Student: How does an antibody grip a surface where a small greasy patch sits among charged side chains? That is the problem posed by this four-helix bundle copper-binding protein from Rikenellaceae.

Target: MIMEDNILSLLNSIYECQSACKYCFNACLEEERIDMMRRCIKRTVECAEICEHTASSLAYTGDFTHEVLSICIKACEECAAECRKHNHLHCMECAKSCSECAEACHDYMDEYRKIA

Starting Fv, numbered sequentially along each chain: VH: EVQLQQSGVELVRAGSSVKMSCKASGYTFTSVMTNWVKQRPGQGLEWIGYNIEYLGMITYNEKFKGKTTLTVDKSSNTAYMQLRSLTSEDSAVYFCARIDLRDPDSGKLYWGQGTTLTVSS VL: DIQMTQIPSSLSASLGDRVSISCRASQDIDDFLNWYQQKPDGTIKLLIYFASYLQSGVPSRFSGSGSGTDYSLTISNLEQEDIATYFCQQYDGLPRTFGGGTKLEIK

The predicted pose of the binder on its target:
């Protein structure tokens, strides 16, 4: 399979974000003070689900891919903001990956707007 | 038992720059967040920002963006804060506070003793 | 920026008393609030995190409560070592912001 470099780069960012969110979700469940982590658990699960859908839509050139990318940006930004509240390495790693994913999605959308 | 040693008192001229240090001793962890906080005499605390060197993440309070640069020297386990274009409003005590992100007790911040900066106009 | 309003600004009480310090946020901060103690020599330590969790090594006479926008630090059975300035700090949003402080003195 041969993809354009900008799509491959975007997919890599999305997969890294998805993986970081799933890892963070599982690590939060092992925390002693799980009640502090409830919102983070929800944000990471939702973000991972949206990332998976976004990657799928990009791969098969879905008719709604740009709408899905917009949702992905919002989900990643909100997940990053939540994760930054927690002084745990898994949360900070997730925040970094989500911020990078949102930036990659945003840059891809900006490039699309120039062409359209 | 964990000690954060900050650099000593600084007396500097307005318009110059200063670089303060915050060194940890007595531990071996490597995933450290370093926060910096400003306190003017008899006043409250202002958060300047933090640096998570391991992740390449630096976050500034917008008020201090452009005024400050946060760095870390990995080999010496020392965090630095540089303040530029000093004015009398920069005269304050500056604290570092560090936490190991691998520590399961997420509230355990270690505070340095503070560095007193006096800017002469 | 989330503003933190802390009252009172100073407080004078007797040994053995129970005192409370109030901290109000300009918006709901979802319990993302710390309480700090700054001793007269300038040293700072964390007392309470996530509004109500007692930091390891802090005496149980310190407690935190509240939710939403309104939070309190309570010190029961005051001791001489409790002479300090107390600060709340929110970490729900960036920038992280502090209350103005409460200076506690013992009569």
């Amino acid at each position: 399979m041969i993809m354009e470099d900008n799509i491959l780069s975007l997919l890599n960012s999305i997969y890294e974000c998805q993986s970081a969110c799933k890892y963070c979700f599982n690590a939060c469940l092992e925390e002693e003070r799980i009640d502090m982590m409830r919102r983070c658990i929800k944000r990471t699960v939702e973000c991972a689900e949206i990332c998976e859908h976004t990657a799928s839509s990009l791969a098969y050139t879905g008719d709604f891919t740009h709408e899905v990318l917009s949702i992905c940006i919002k989900a990643c930004e909100e997940c990053a903001a939540e994760c930054r509240k927690h002084n745990h390495l898994h949360c900070m790693e997730c925040a970094k990956s989500c911020s990078e994913c949102a930036e990659a999605c945003h840059d891809y959308m900006d490039e699309y707007r120039k062409i359209a | 038992e964990v000690q954060l040693q900050q650099s000593g008192v600084e007396l500097v001229r307005a318009g110059s720059s200063v670089k303060m240090s915050c060194k940890a001793s007595g531990y071996t962890f490597t995933s450290v967040m370093t926060n910096w906080v400003k306190q003017r005499p008899g006043q409250g605390l202002e958060w300047i920002g933090y640096n998570i060197e391991y992740l390449g993440m630096i976050t500034y309070n917008e008020k201090f963006k452009g005024k400050t640069t946060l760095t870390v020297d990995k080999s010496s386990n020392t965090a630095y804060m540089q303040l530029r274009s000093l004015t009398s409003e920069d005269s304050a005590v500056y604290f570092c506070a560090r936490i190991d992100l691998r520590d399961p007790d997420s509230g355990k911040l270690y505070w340095g003793q503070g560095t007193t900066l006096t800017v002469s106009s | 920026d989330i503003q933190m309003t802390q009252i009172p600004s100073s407080l004078s009480a007797s040994l053995g008393d129970r005192v409370s310090i109030s901290c109000r946020a300009s918006q709901d901060i979802d319990d993302f609030l710390n309480w700090y103690q700054q001793k007269p020599d300038g040293t700072i330590k964390l007392l309470i995190y996530f509004a109500s969790y007692l930091q390891s090594g802090v005496p149980s006479r310190f407690s935190g409560s509240g939710s939403g926008t309104d939070y309190s630090l309570t010190i029961s059975n005051l001791e001489q070592e409790d002479i300090a300035t107390y600060f709340c700090q929110q970490y729900d949003g960036l920038p992280r912001t502090f209350g103005g402080g409460t200076k506690l003195e013992i009569k």

Tutor: It has to cover the patch while accommodating the charges. Target L89 and M92 offer nonpolar surface beside a loop containing N87, while R33, D35, R39, K85, E93 and K96 carry charge. The structures here are modeled, so every effect on binding is a prediction too.

Student: The first round is R to L at position 102, in VH CDR3. What happens?

Tutor: Predicted binding is essentially unchanged. Both side chains rest against target L89, suggesting that the charge matters little. The starting design remains the template, on which substitutions are tried.

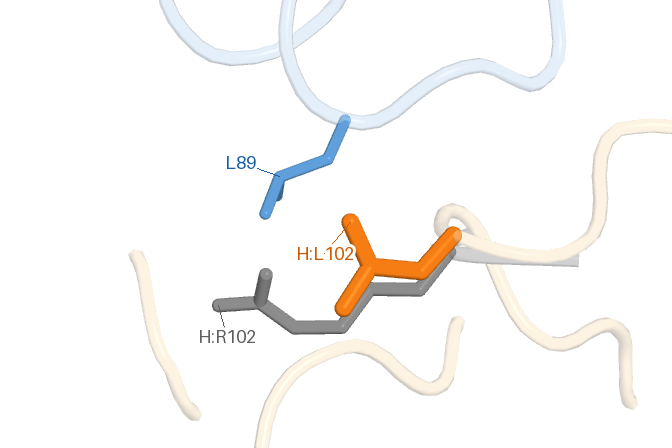
VH R to L at position 102 beside target L89, with the old side chain gray, the new one orange and target residues blue. In every panel, a dashed line is a polar contact in that particular model; the text follows the consensus of the predictions, so the two can differ.

Student: And Q to E at position 55, in VL CDR2?

Tutor: The calculation is indifferent. Neither residue makes a lasting contact with the target, and Q55 stays.

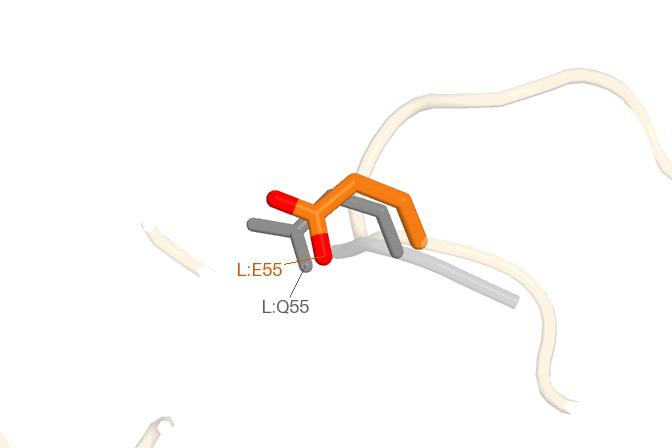
VL Q to E at position 55, with no target residue near enough to draw.

Student: Next comes VH L to Y at position 55, with three VL substitutions: F to Q at position 32, Y to W at position 49 and D to E at position 92.

Tutor: The set is predicted to weaken binding greatly and is discarded. In the template, VH L55 touches target M92, E93 and K96, and VL F32 lies against K85 and H86. VL Y49 hydrogen-bonds to R33 and covers M36, while VL D92 forms a salt bridge with K85. The variant has no reliable placement on the target, so its contacts are unknown and no single substitution can be blamed.

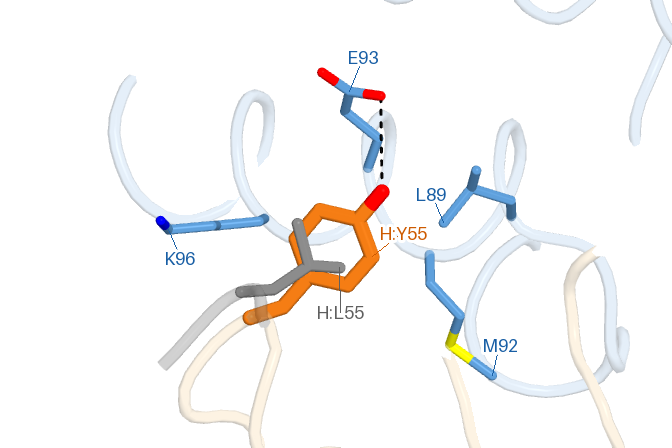
VH L to Y at position 55, with target L89, M92, E93 and K96.

Student: What about Y to S at position 91, in VL CDR3?

Tutor: This is predicted to strengthen binding, and it enters the template. The tyrosine leans on target K85, whereas serine hardly reaches it, and VL Y53 also loses touch with M36. Lost contacts don't explain a gain, though the ring may crowd the interface.

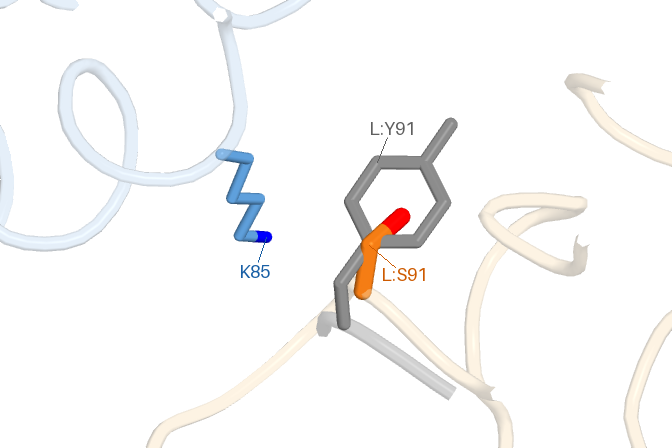
VL Y to S at position 91, near target K85.

Student: How does D to E at position 30, in VL CDR1, fare?

Tutor: It makes no clear difference to the prediction. The longer acid still touches target R39 but loses aspartate's salt bridge, apparently at little cost. D30 stays.

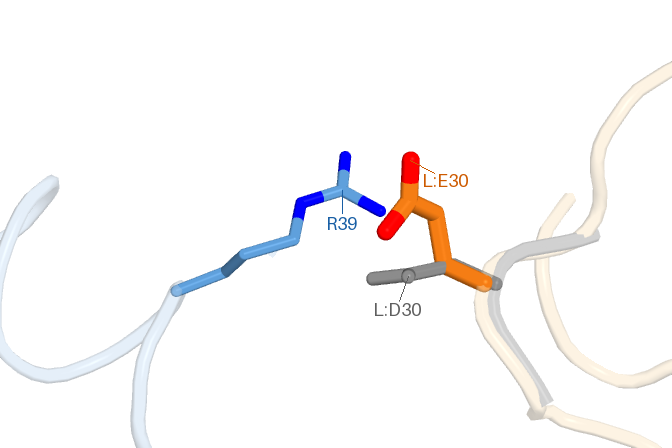
VL D to E at position 30, beside target R39.

Student: And I to H at position 99, in VH CDR3?

Tutor: The prediction holds level, so I99 remains. Histidine keeps isoleucine's contact with target N87 and adds a hydrogen bond to its backbone, while VH S106 settles against N87 and H88. Shielding a polar ring from water may cost what the bond earns.

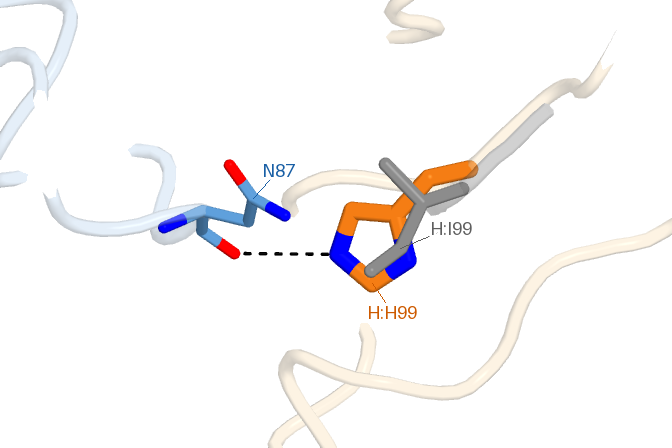
VH I to H at position 99, beside target N87.

Student: This round combines VH Y to D at position 54, R to L at position 102 and S to P at position 106 with VL D to E at position 30.

Tutor: The combination is favored by the calculation, and all four carry forward. In VH, D54 gives up tyrosine's contact with target L89, which neighboring L55 now reaches and L102 still touches. S106 only grazes N87 and H88, whereas P106 meets M36. VL E30 bridges to both R39 and K85 and adds a backbone hydrogen bond with R39, though it nears the like-charged E82.

L102 and E30 are each neutral alone in earlier rounds, and the other two aren't tested separately, so the credit belongs to the group.

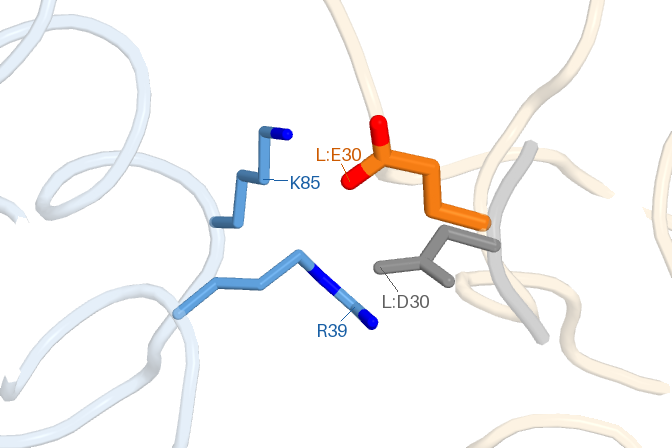
VL D to E at position 30, with target R39 and K85.

Student: What of D to Y at position 92, in VL CDR3?

Tutor: It is neither favored nor disfavored by the calculation. A salt bridge to target K85 gives way to ring packing against it. Lysine has both a charged tip and a hydrocarbon stem, which may explain why either serves. D92 is kept.

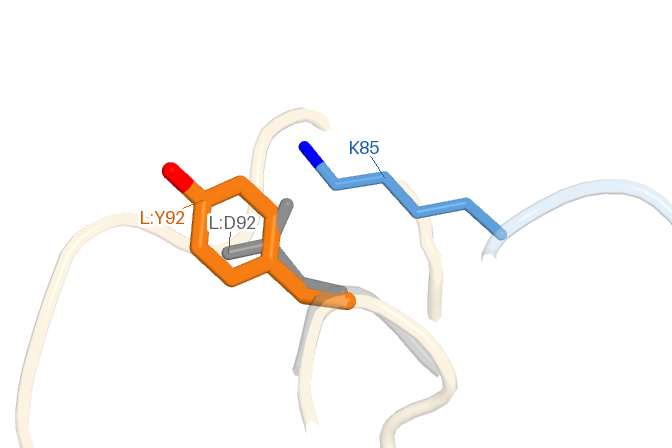
VL D to Y at position 92, beside target K85.

Student: And Y to W at position 53, in VL CDR2?

Tutor: Expected binding stays about the same. Both rings lie against target R33, but tryptophan loses the contact and hydrogen bond with D35. Perhaps in compensation, VH P106 gains a backbone hydrogen bond with N87 and VL F32 reaches M36. The template keeps Y53.

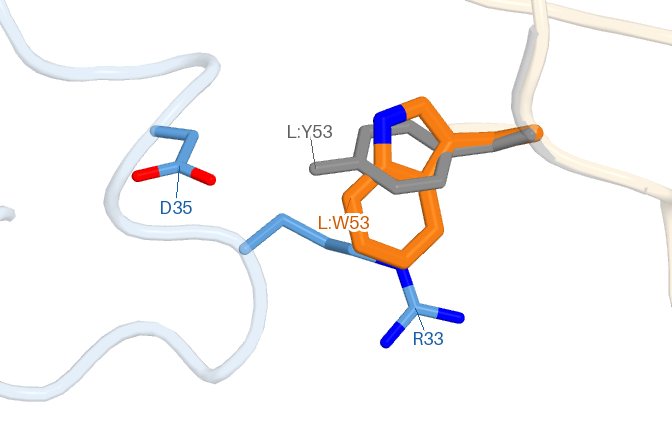
VL Y to W at position 53, with target R33 and D35.

Student: Does P to T at position 104, in VH CDR3, matter?

Tutor: Not appreciably, by the calculation. Either residue just brushes target E31 and H88, and proline stays.

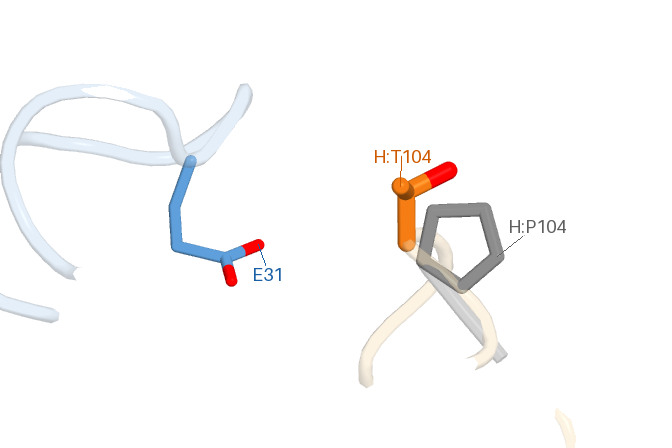
VH P to T at position 104, near target E31.

Student: In the same loop, what about L to S at position 101?

Tutor: That is predicted to impair binding, so L101 stays. Leucine touches target N87, H88 and L89. Serine keeps the contact and backbone-to-backbone hydrogen bond with L89 but loses the other two residues. VH S31 also slips off L89, although VH M33 picks up N87. The backbone bond seems insufficient without a side chain that fills the space.

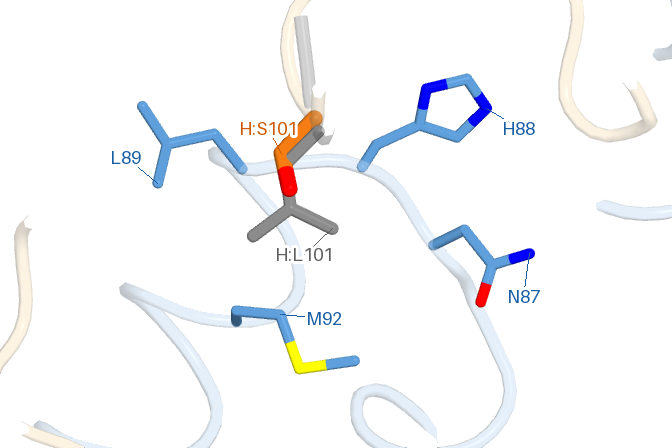
VH L to S at position 101, with target N87, H88, L89 and M92.

Student: And Y to F at position 50, in VH CDR2?

Tutor: No real change in binding is predicted. Tyrosine skims target R84 and M92, while phenylalanine has no persistent contact. VH M33 leaves M92 and VH M57 leaves K96, suggesting that those contacts are dispensable. Y50 remains.

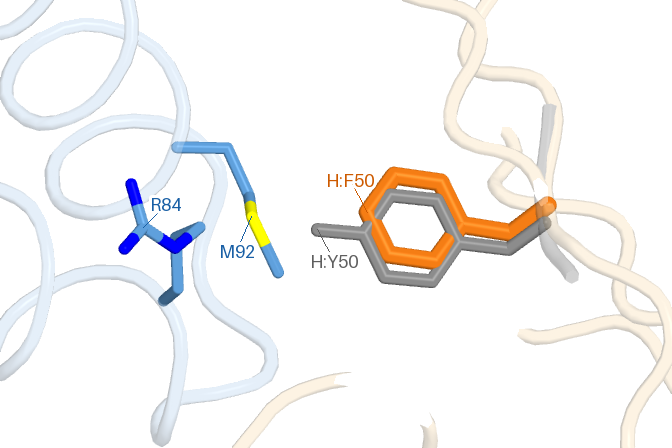
VH Y to F at position 50, near target R84 and M92.

Student: How about L to D at position 55, also in VH CDR2?

Tutor: It is disfavored by the calculation and dropped. Leucine covers target L89, M92 and E93 and makes a backbone hydrogen bond with K96. Aspartate loses all of this and puts a negative charge near E93. Lost packing and repulsion probably both contribute.

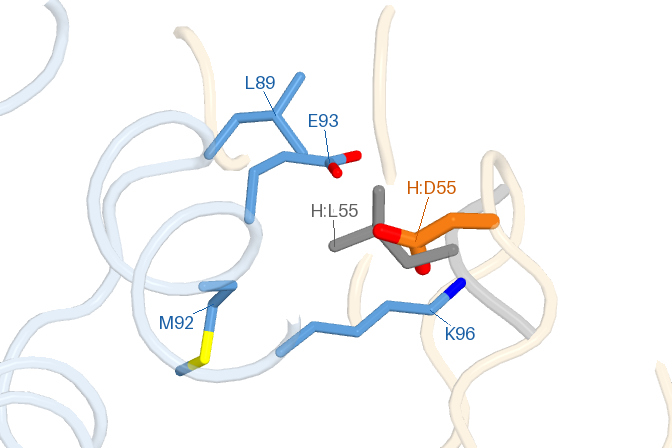
VH L to D at position 55, with target L89, M92, E93 and K96.

Student: What if VL goes back, E to D at position 30?

Tutor: The prediction scarcely moves, and E30 stays. Aspartate keeps the packing and salt bridge with target R39. It loses the backbone hydrogen bond and the K85 bridge, but also avoids E82. Glutamate's extra contacts therefore seem unnecessary for the earlier group's gain.

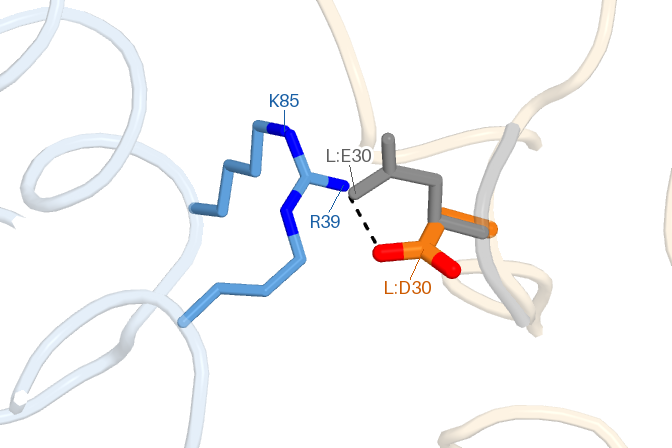
VL E to D at position 30, with target R39 and K85.

Student: And VL Q to E at position 55, on the current template?

Tutor: Here it is predicted to improve binding, and it is adopted. Again neither residue holds a contact with the target. Elsewhere, VH P106 gains a backbone hydrogen bond with N87 and VH M33 leaves M92, but both shifts also occur in neutral rounds. The contacts don't explain the gain, which seems to depend on the template.

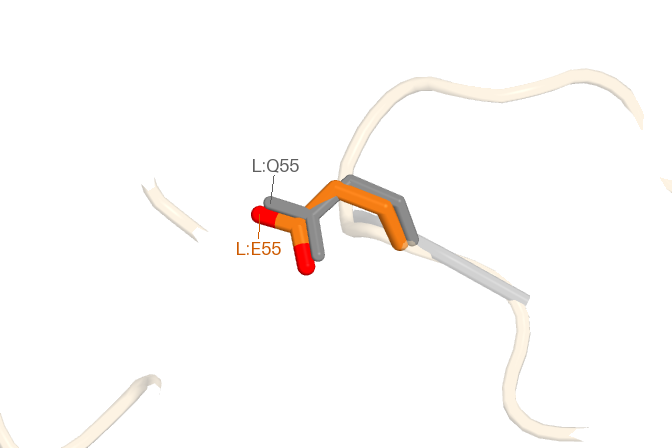
VL Q to E at position 55, with no target residue within drawing range.

Student: Which design is best overall?

Tutor: This latest template, predicted to bind far more strongly than the start, with a confidently modeled interface. It carries VH D54, L102 and P106, and VL E30, E55 and S91.

Final design: VH: EVQLQQSGVELVRAGSSVKMSCKASGYTFTSVMTNWVKQRPGQGLEWIGYNIEDLGMITYNEKFKGKTTLTVDKSSNTAYMQLRSLTSEDSAVYFCARIDLLDPDPGKLYWGQGTTLTVSS VL: DIQMTQIPSSLSASLGDRVSISCRASQDIEDFLNWYQQKPDGTIKLLIYFASYLESGVPSRFSGSGSGTDYSLTISNLEQEDIATYFCQQSDGLPRTFGGGTKLEIK

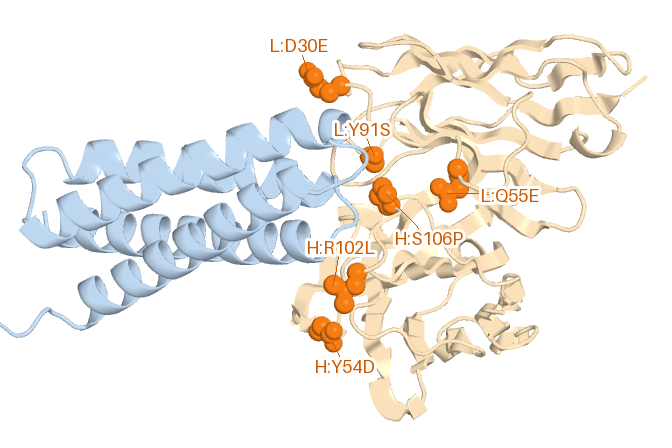
The final complex, with the target pale blue, the binder pale orange and side chains that differ from the start as orange spheres.

Student: So what does this target want from a binder?

Tutor: The predictions favor leucine-like nonpolar bulk at VH 55 and 101, covering target L89, M92 and the adjoining loop. On VL, they favor serine over tyrosine at 91 and, in the later template, glutamate at 55. They accept either acid at VL 30 facing R39, and aspartate or tyrosine at VL 92 facing K85. The VL aromatics F32, Y49, F50 and Y53 cover target K85, H86, M36 and R33, though their individual importance is unsettled.

The predictions argue against shrinking VH 101 to serine, placing an acid at VH 55 beside target E93, or replacing VH 55 and VL 32, 49 and 92 together as tried here.